Designing a minibinder against a DUF3501 family protein

The target is a DUF3501 family protein from Acidobacteriota.

Target sequence: MNLVFDPATELARYETRQALLGRQAALRLELAEGITFQPETAESVEDQVVETLWAEGLTLETAPAEDVVEARASFAVLAPRREHGGRSVVATLFLGFPDAVRDAKLAALQRFPDQLRLELSDGSLAAPAVDRGAAGPEDRLPAVLALRFFLPDGCRIAALVSNHAVVPGRWSAPPTWDAWPS

Starting binder sequence: MRDALRRIDEAEQKYIEFRFDNKSESYRKFYDALRNGDDLDEARKLYRELRSAARDYYSFFRRFFRNR

Computed backbone of the complex, before any changes:
Amino acid sequence: MNLVFDPATELARYETRQALLGRQAALRLELAEGITFQPETAESVEDQVVETLWAEGLTLETAPAEDVVEARASFAVLAPRREHGGRSVVATLFLGFPDAVRDAKLAALQRFPDQLRLELSDGSLAAPAVDRGAAGPEDRLPAVLALRFFLPDGCRIAALVSNHAVVPGRWSAPPTWDAWPS
Amino acid sequence: MRDALRRIDEAEQKYIEFRFDNKSESYRKFYDALRNGDDLDEARKLYRELRSAARDYYSFFRRFFRNR
């Protein structure tokens, strides 16, 4: 069940993905060195599904239906969801530090994910449901977390806010975030 | 315990690398070899290495987040 290596196909795939990766980058905020806030969209979720299948030598067209369903289930935690009175969206928080300083940096960022807020157009603050996954010990912050924010109908996102002592700030929502909740 | 934590750290770093396409050395080496076109056998070797690395990173995500 392995994809036959075809250089032209792989190069075309790379070139096609560059536009998509550019759209993902246009949503991204660098909050501080090594700290990245990445909004996830239906497109970014689908890209991860496609990449997972590709790594196993499959495509959406060639994979057994069960493999596609399982790949989609794996990334459902990142997918936007329609909910009563609004919708919820996800951003992945990346805490990418060099090996030599990682433990110290992560220790200093205790509670940082829980102290992020989306400032909404009505002036209210939306707190995230933080998904830290099952990896690692409970007293150590993982380097990859999913943050789910509920957005009431009619509200737009004005900014991301942090009152954390180590990484305080307010980052105005870039115009690209108008497409994040859709 | 320390070895298990190191494996978790490595898996997380792999995931970060593959979400930002320009940070993976394996990714850059493979696509540079494809564009040059001079050594198909080297490109094929790098392709296998890249896919193996990608399997490792998506395996981490699926194990630790899917059950939510």
């Amino acid at each position: 069940m392995n994809l036959v290596f075809d250089p032209a196909t792989e190069l075309a795939r790379y070139e096609t993905r560059q536009a998509l990766l550019g759209r993902q980058a246009a949503l991204r905020l660098e909050l501080a060195e090594g700290i990245t806030f990445q909004p996830e969209t239906a497109e970014s979720v689908e890209d991860q599904v496609v990449e997972t299948l590709w790594a196993e030598g499959l495509t959406l067209e060639t994979a057994p239906a069960e493999d596609v369903v399982e790949a989609r289930a794996s990334f459902a935690v990142l997918a936007p969801r329609r909910e009563h009175g609004g919708r919820s969206v996800v951003a992945t928080l990346f805490l990418g530090f060099p090996d030599a300083v990682r433990d110290a940096k992560l220790a200093a960022l205790q509670r940082f994910p829980d102290q992020l807020r989306l400032e909404l157009s009505d002036g209210s603050l939306a707190a995230p449901a933080v998904d830290r996954g099952a990896a690692g010990p409970e007293d150590r912050l993982p380097a990859v977390l999913a943050l789910r924010f509920f957005l009431p109908d009619g509200c737009r996102i004005a900014a991301l806010v942090s009152n954390h002592a180590v990484v305080p700030g307010r980052w105005s929502a870039p115009p690209t975030w108008d497409a994040w909740p859709s | 315990m320390r070895d298990a934590l190191r494996r978790i750290d490595e898996a997380e770093q792999k995931y970060i690398e593959f979400r930002f396409d320009n940070k993976s050395e394996s990714y850059r080496k493979f696509y540079d070899a494809l564009r040059n076109g001079d050594d198909l056998d080297e490109a094929r070797k790098l392709y296998r290495e890249l896919r193996s690395a990608a399997r490792d990173y998506y395996s981490f995500f699926r194990r630790f987040f899917r059950n939510r």

Every structure and outcome here is a computed prediction, and none comes from an experiment.

Problem: How does the starting binder fare with lysine in place of Leu5, valine in place of Tyr58 and tyrosine in place of Phe64?

Solution: It is predicted to bind about as well, so the start remains the running best. Lys5 trades packing on target Pro137 for a salt bridge with target Asp103, and Tyr64 adds a hydrogen bond to the target's Val144 backbone. The small Val58, however, loses target Gln48, Glu51 and Phe75. Gains and losses may cancel.

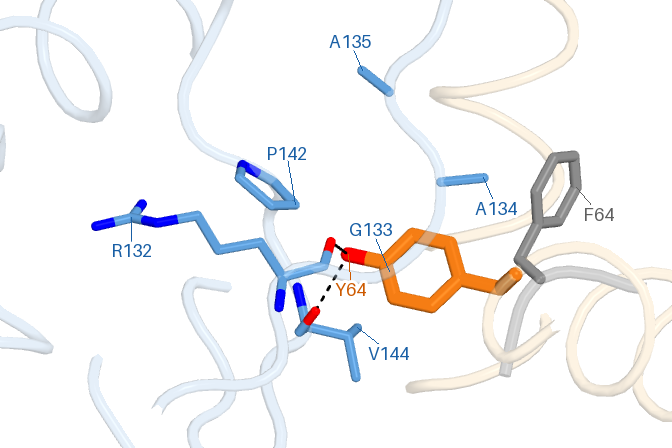
Tyrosine (orange) in place of binder Phe64 (gray), with target residues including Gly133, Ala134 and Val144 in blue. These views use one predicted model apiece and draw its polar contacts as dashes; the text counts only contacts that most of the models share.

Problem: What comes of lysine in place of both Tyr47 and Arg55 in the binder's second helix?

Solution: The modelled interaction gets weaker, and neither change is kept. The lysines form salt bridges with target Glu10 and Glu56, but the old hydrogen bonds to the target's Glu10 and Ala55 backbone go. Pairing charges apparently does not repay what the original side chains supply.

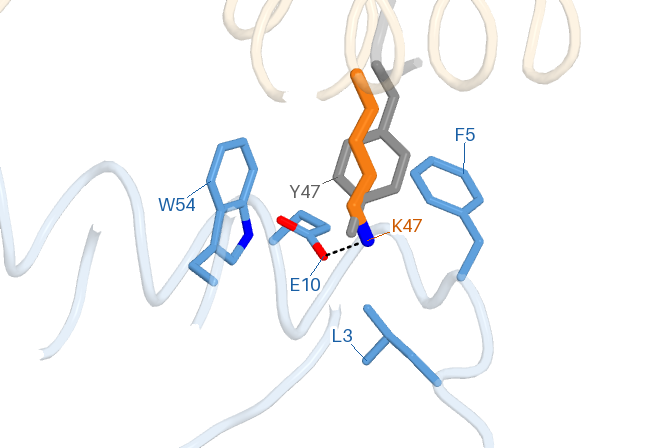
Lysine in place of binder Tyr47, beside target Phe5, Glu10 and Trp54.

Problem: What if the binder has lysine in place of Arg51 and histidine in place of Phe64?

Solution: This candidate is predicted to bind better and becomes the running best. Lys51 still lies against target Trp54, now also bonding to its backbone and touching neighbouring Ala55. His64 keeps the backbone pairing with target Ala134 and adds hydrogen bonds to the target backbone at Ala134, Ala135 and Val144. A polar ring plausibly suits these backbone groups, though either change could account for the gain.

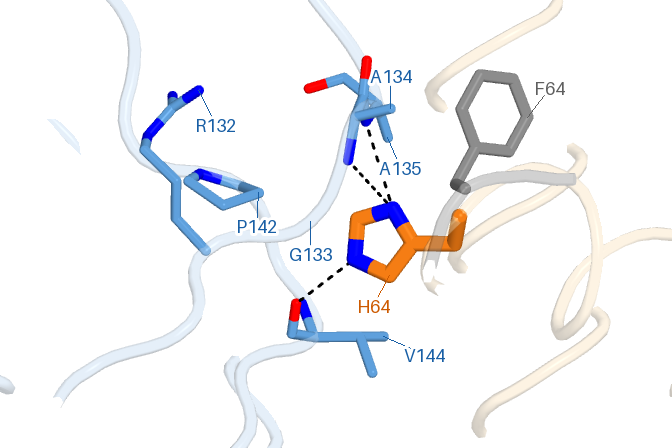
Histidine in place of binder Phe64, with target Gly133, Ala134, Ala135 and Val144.

Problem: How does the running best respond to leucine in place of Phe20 and glutamine in place of Tyr47?

Solution: The pair is predicted to boost binding, and both changes are carried forward. In the first helix, Leu20 keeps target Arg28 and Phe94 and also reaches Thr36. Gln47 stays against target Phe5 and Trp54 and hydrogen-bonds to Glu10, where the tyrosine only packs in the previous best. Each smaller side chain seems to fit, but their effects cannot be separated.

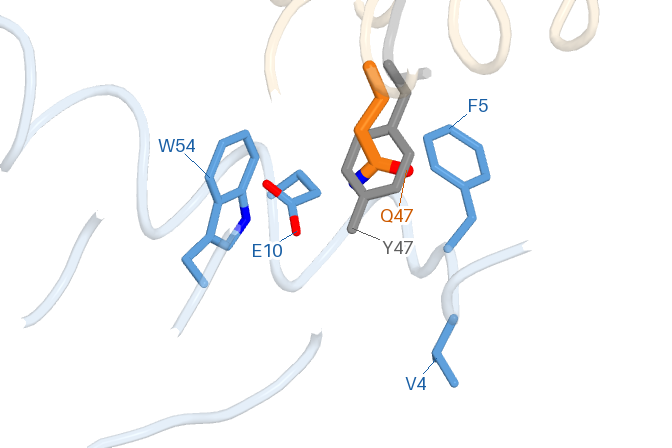
Glutamine in place of binder Tyr47, near target Phe5, Glu10 and Trp54.

Problem: What happens with tyrosine in place of binder Phe30 and methionine in place of Tyr57?

Solution: Predicted binding is much the same, and the running best stands. The hydroxyl of Tyr30 allows a hydrogen bond to target Glu10, while Met57 gives up the tyrosine's hold on target Gln48 and Phe75 and finds no lasting partner. One change may offset the other.

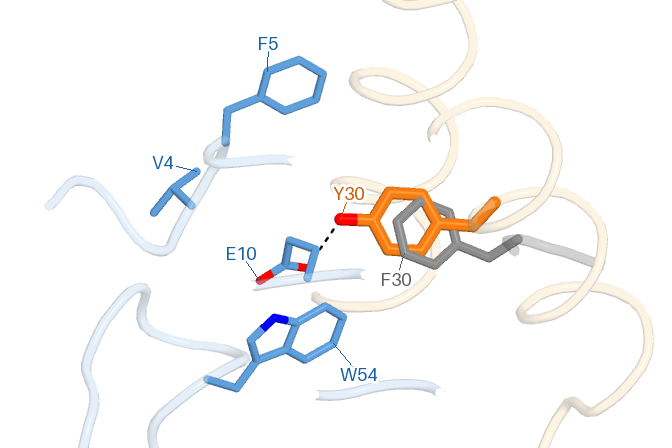
Tyrosine in place of binder Phe30, with target Phe5, Glu10 and Trp54.

Problem: What of a binder with arginine in place of both Leu5 and Lys51, and leucine in place of Ala54?

Solution: It is expected to be a stronger binder and takes over as the running best. Arg5 leaves target Pro137 for a salt bridge with Asp103, despite the like charge of target Arg140 nearby. Leu54 extends beyond the alanine's contact with target Glu51 to Trp54 and Ala55, plausibly filling spare room. The restored Arg51 has the same partners as the lysine, so the other changes are the likelier contributors.

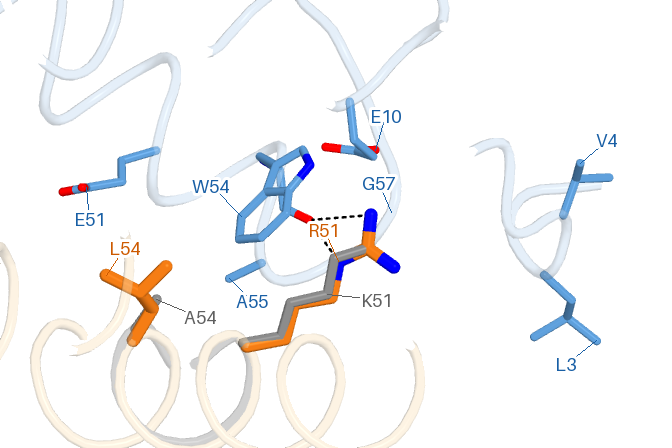
Arginine in place of binder Lys51 and leucine in place of Ala54, by target Glu51, Trp54 and Ala55.

Problem: What is the effect of leucine in place of binder Phe30 and arginine in place of Tyr58?

Solution: The modelled interaction holds roughly level, so neither is adopted. Leu30 exchanges target Phe5, Glu10 and Trp54 for Tyr14. Arg58 retains only target Thr52, losing the ring's broad packing and its hydrogen bond to target Glu51. New contacts from binder Lys23 and Tyr27 may compensate.

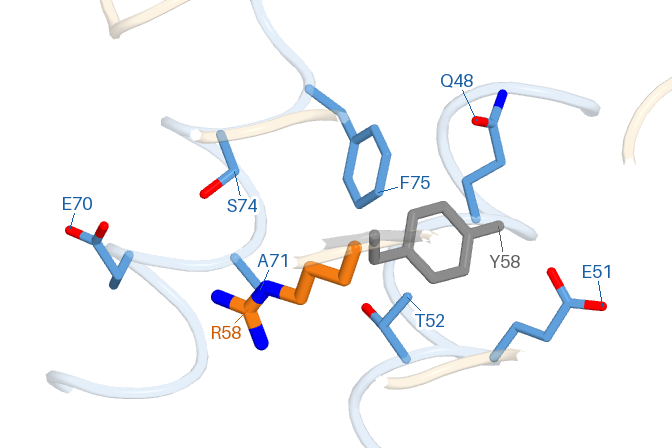
Arginine in place of binder Tyr58, among target Gln48, Glu51, Thr52 and Phe75.

Problem: How does the binder do with glycine in place of Asn22, arginine in place of Leu40 and phenylalanine in place of Tyr58?

Solution: It is predicted to bind worse and is set aside. Phe58 keeps the tyrosine's packing but cannot hydrogen-bond to target Glu51. Arg40 settles on target Phe5, and Gly22 only grazes target Leu21. Glycine can loosen a helix, and binder Glu12 loses its salt bridge with target Arg140, but the contacts single out no cause.

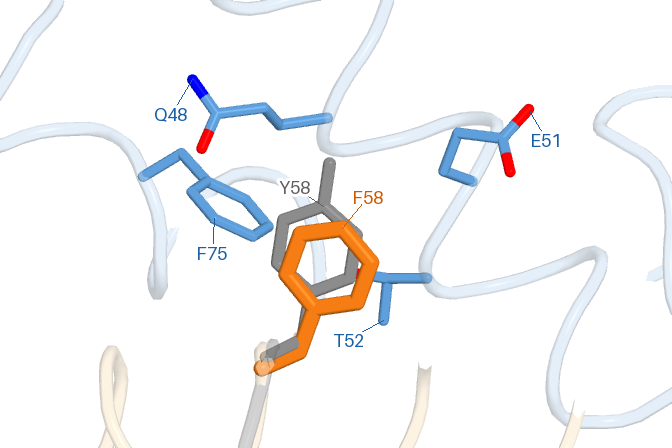
Phenylalanine in place of binder Tyr58, with target Gln48, Glu51, Thr52 and Phe75.

Problem: At the binder's C-terminal end, what follows from tyrosine in place of Phe65 and isoleucine in place of Arg68?

Solution: The modelled interaction gets far weaker, and the candidate is dropped. Phe65 nestles among target Val77, Asp131, Gly133, Val144, Leu145 and Ala146, whereas Tyr65 keeps only Val144, bonding to its backbone. Ile68 takes up target Val77 and Asp131, where the arginine merely brushes Gly133. This largely nonpolar pocket probably accommodates a hydroxyl poorly, although Ile68 may share the blame.

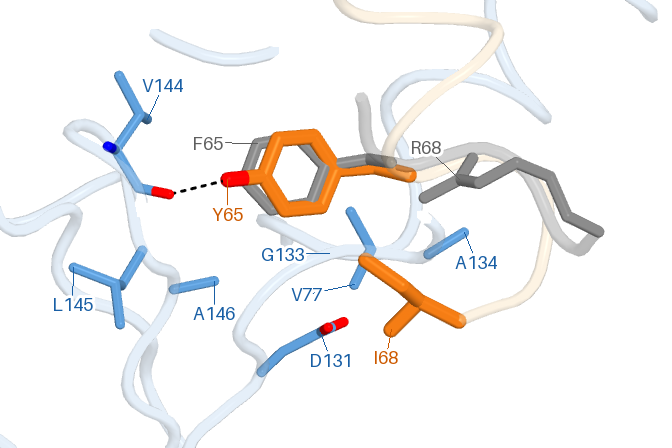
Tyrosine in place of binder Phe65 and isoleucine in place of Arg68, with target Val77, Asp131 and Val144.

Problem: What does tryptophan in place of both Arg35 and His64 do to the binder?

Solution: It is predicted to diminish binding, so the running best stays. Trp35 loses the arginine's contact with target Tyr14 and hardly reaches Leu11. Trp64 still pairs with the target's Ala134 backbone, but bonds to the backbone of target Arg132 and lets go of Val144. The larger ring may be unable to sit where histidine does.

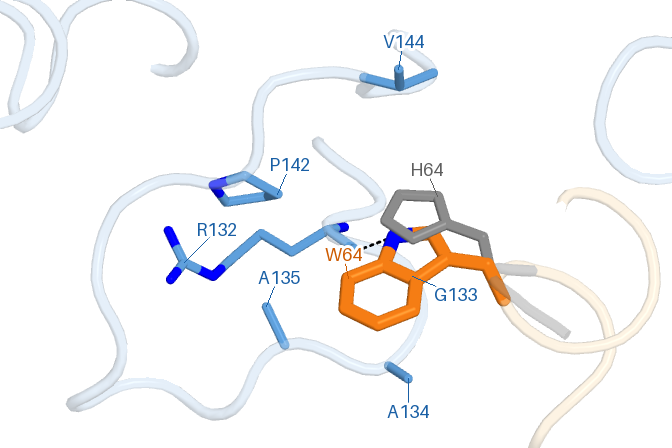
Tryptophan in place of binder His64, near target Arg132, Ala134 and Val144.

Problem: And if the binder carries tyrosine in place of Phe30 and isoleucine in place of His64?

Solution: This candidate is expected to be a weaker binder and is not retained. Tyr30 preserves the ring's packing and adds a hydrogen bond to target Glu10. Ile64, with no polar side-chain atoms, loses both the packing and the hydrogen bond at target Val144. That loss is the likelier cause, since Tyr30 also appears in an earlier candidate with level predicted binding.

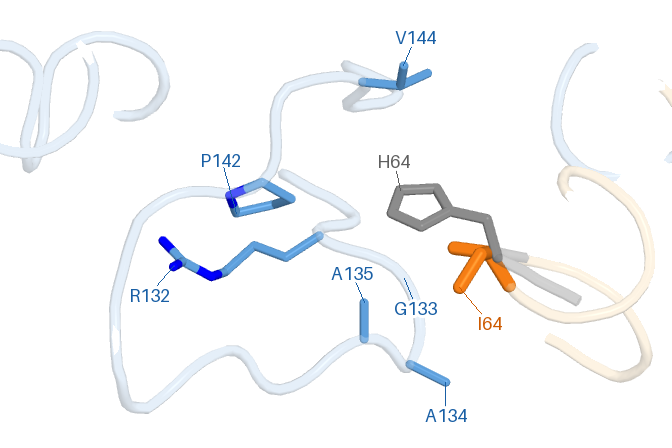
Isoleucine in place of binder His64, beside target Gly133, Ala134 and Val144.

Problem: What results from valine in place of binder Leu34, leucine in place of Ala43 and tryptophan in place of Leu54?

Solution: The design is predicted to bind worse, and the changes are discarded. The shorter Val34 holds target Pro7 and Leu11 but falls short of Phe5 and Glu10. Leu43 finds no partner beyond target Phe5, and the binder's new Trp54 loses target Ala55. Shape seems to matter here as well as hydrophobicity.

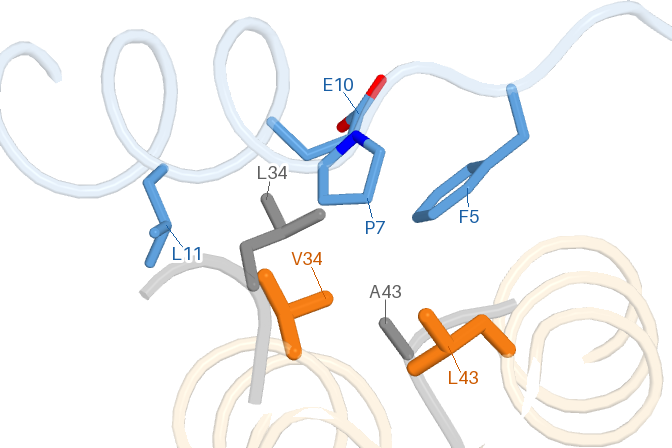
Valine in place of binder Leu34 and leucine in place of Ala43, with target Phe5, Pro7, Glu10 and Leu11.

Problem: How do glutamate in place of Asp9, glycine in place of Asn22 and leucine in place of Arg44 affect the binder?

Solution: Predicted binding is essentially unchanged, as is the running best. Glu9, like the aspartate, pairs with target Arg140 while sitting near the like-charged Asp103. Leu44 rests on target Phe5 as the arginine does, and binder position 22 has no lasting contact either way. Similar contacts fit the similar outcome.

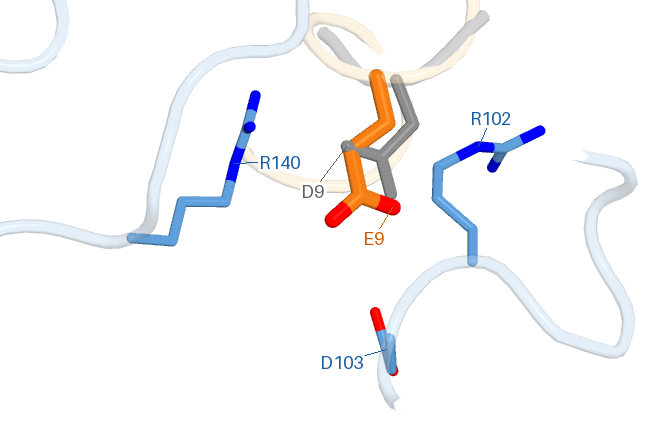
Glutamate in place of binder Asp9, near target Arg102, Asp103 and Arg140.

Problem: What about lysine in place of Arg62 and glutamine in place of Phe65, late in the binder's second helix?

Solution: Together they are predicted to diminish binding and are left behind. Lys62 stays on target Ser74 but lacks the arginine's hydrogen bond to Thr52. The polar Gln65 only skims target Ser74, Val77 and Asp131, vacating the phenylalanine's pocket. This again suggests that the site favors a nonpolar ring, though the change is not tested alone.

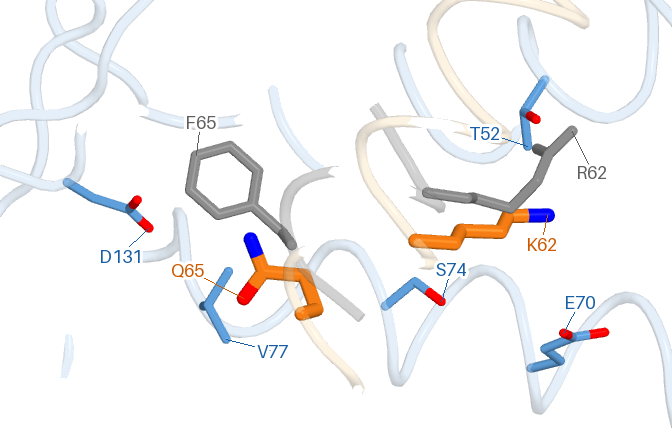
Glutamine in place of binder Phe65 and lysine in place of Arg62, with the old binder overlaid on the new pose, by target Thr52, Ser74, Val77 and Asp131.

Problem: Where do leucine in place of Tyr15 and glutamine in place of Arg35 leave the binder?

Solution: It is expected to bind about equally well, and the running best is unaltered. Leu15 loses the tyrosine's packing on target Phe94 and Val144, and Gln35 makes only glancing contact with target Leu11 and Tyr14. The contacts do not explain why these losses cost so little.

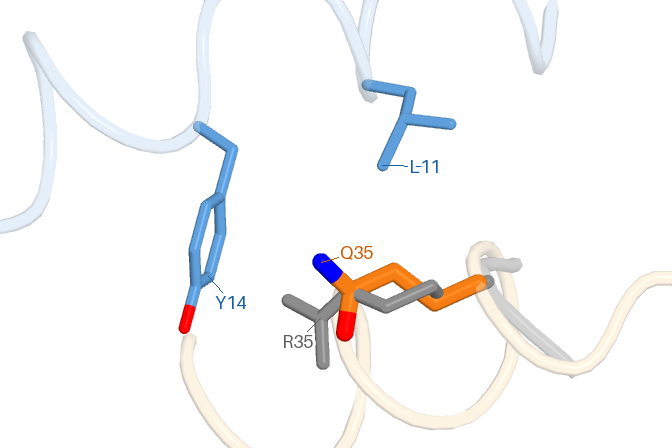
Glutamine in place of binder Arg35, with target Leu11 and Tyr14.

Problem: How does a candidate with aspartate in place of Tyr27, leucine in place of Arg35 and phenylalanine in place of Arg55 compare?

Solution: It is predicted to bind far worse and goes no further. Tyr27 spans target Arg17, Leu21 and Glu51 and hydrogen-bonds to the last, while the short, charged Asp27 touches only target Tyr14. Leu35 shifts from target Tyr14 to Leu11, and Phe55 cannot keep the arginine's bond to the target's Ala55 backbone. Losses on both helices may add up.

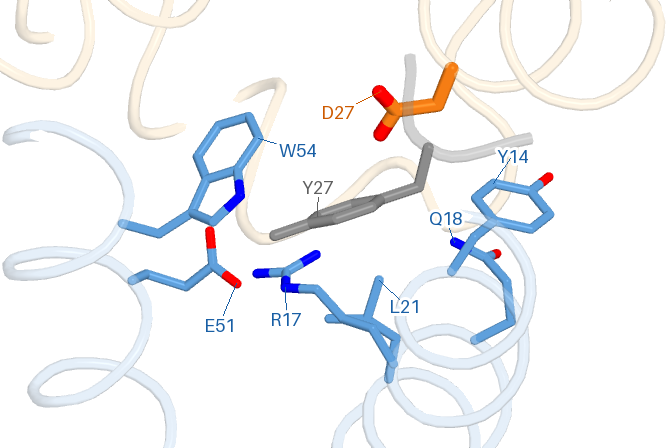
Aspartate in place of binder Tyr27, among target Tyr14, Arg17, Leu21 and Glu51.

Problem: What happens to the binder with glutamine in place of Arg5 and tyrosine in place of Phe61?

Solution: The modelled interaction is about as strong as before, and neither change is taken up. Gln5 gives up the salt bridge with target Asp103, but escapes the like charge of Arg140 and leans on Pro137. Tyr61 loses target Val77 and gains a hydrogen bond to the Ser74 backbone. Both may be even trades.

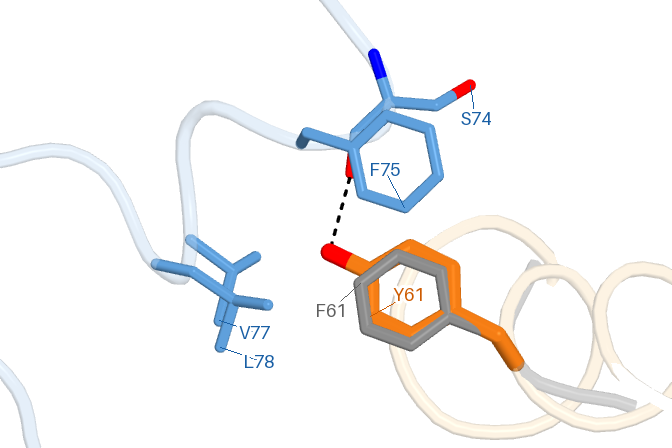
Tyrosine in place of binder Phe61, beside target Ser74, Phe75, Val77 and Leu78.

Problem: What comes of glutamate in place of binder Asp9 together with aspartate in place of Arg44?

Solution: Binding is predicted to stay about the same, so the running best holds. Here Glu9 loses the salt bridge with target Arg140 and remains near Asp103, while Asp44 moves from target Phe5 to Leu3. Neither original contact appears essential.

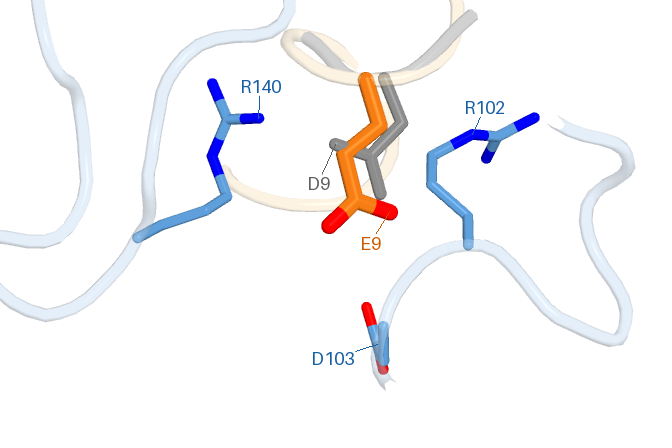
Glutamate in place of binder Asp9, with target Arg102, Asp103 and Arg140.

The overall best design is predicted to bind far better than the start, and its interface is modelled with confidence. It has arginine in place of Leu5, leucine in place of Phe20, glutamine in place of Tyr47, leucine in place of Ala54 and histidine in place of Phe64.

Final binder sequence: MRDARRRIDEAEQKYIEFRLDNKSESYRKFYDALRNGDDLDEARKLQRELRSALRDYYSFFRRHFRNR

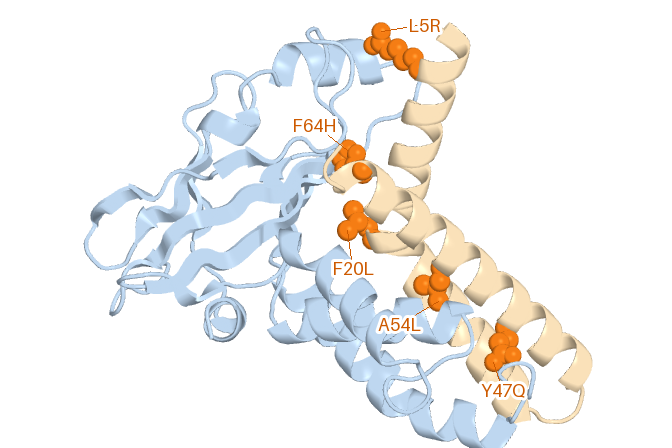
The whole final complex, with the target in pale blue, the binder in pale orange and the side chains that differ from the start as orange spheres.

What this target wants has to be inferred from changes made in groups. The predictions favor phenylalanine at binder position 65, in the pocket around target Val77, Val144 and Leu145, and histidine at 64, bonding to the target backbone. Tyrosine at 64 also reaches that backbone, but its candidate shows no net gain. Around target Phe5, Glu10 and Trp54, they favor binder leucines at 34 and 54 and glutamine at 47. They also support keeping binder Tyr27 against target Glu51, binder Arg55 on the target's Ala55 backbone and binder Leu20 beside target Phe94.

Binder positions 5, 9, 15, 44 and 61 appear more forgiving. The predictions argue against polar groups at 65, tryptophan or isoleucine at 64, a short acid at 27 and replacing the arginine at 55. A new salt bridge or hydrogen bond does not by itself promise better predicted binding, especially when existing contacts are given up to make it.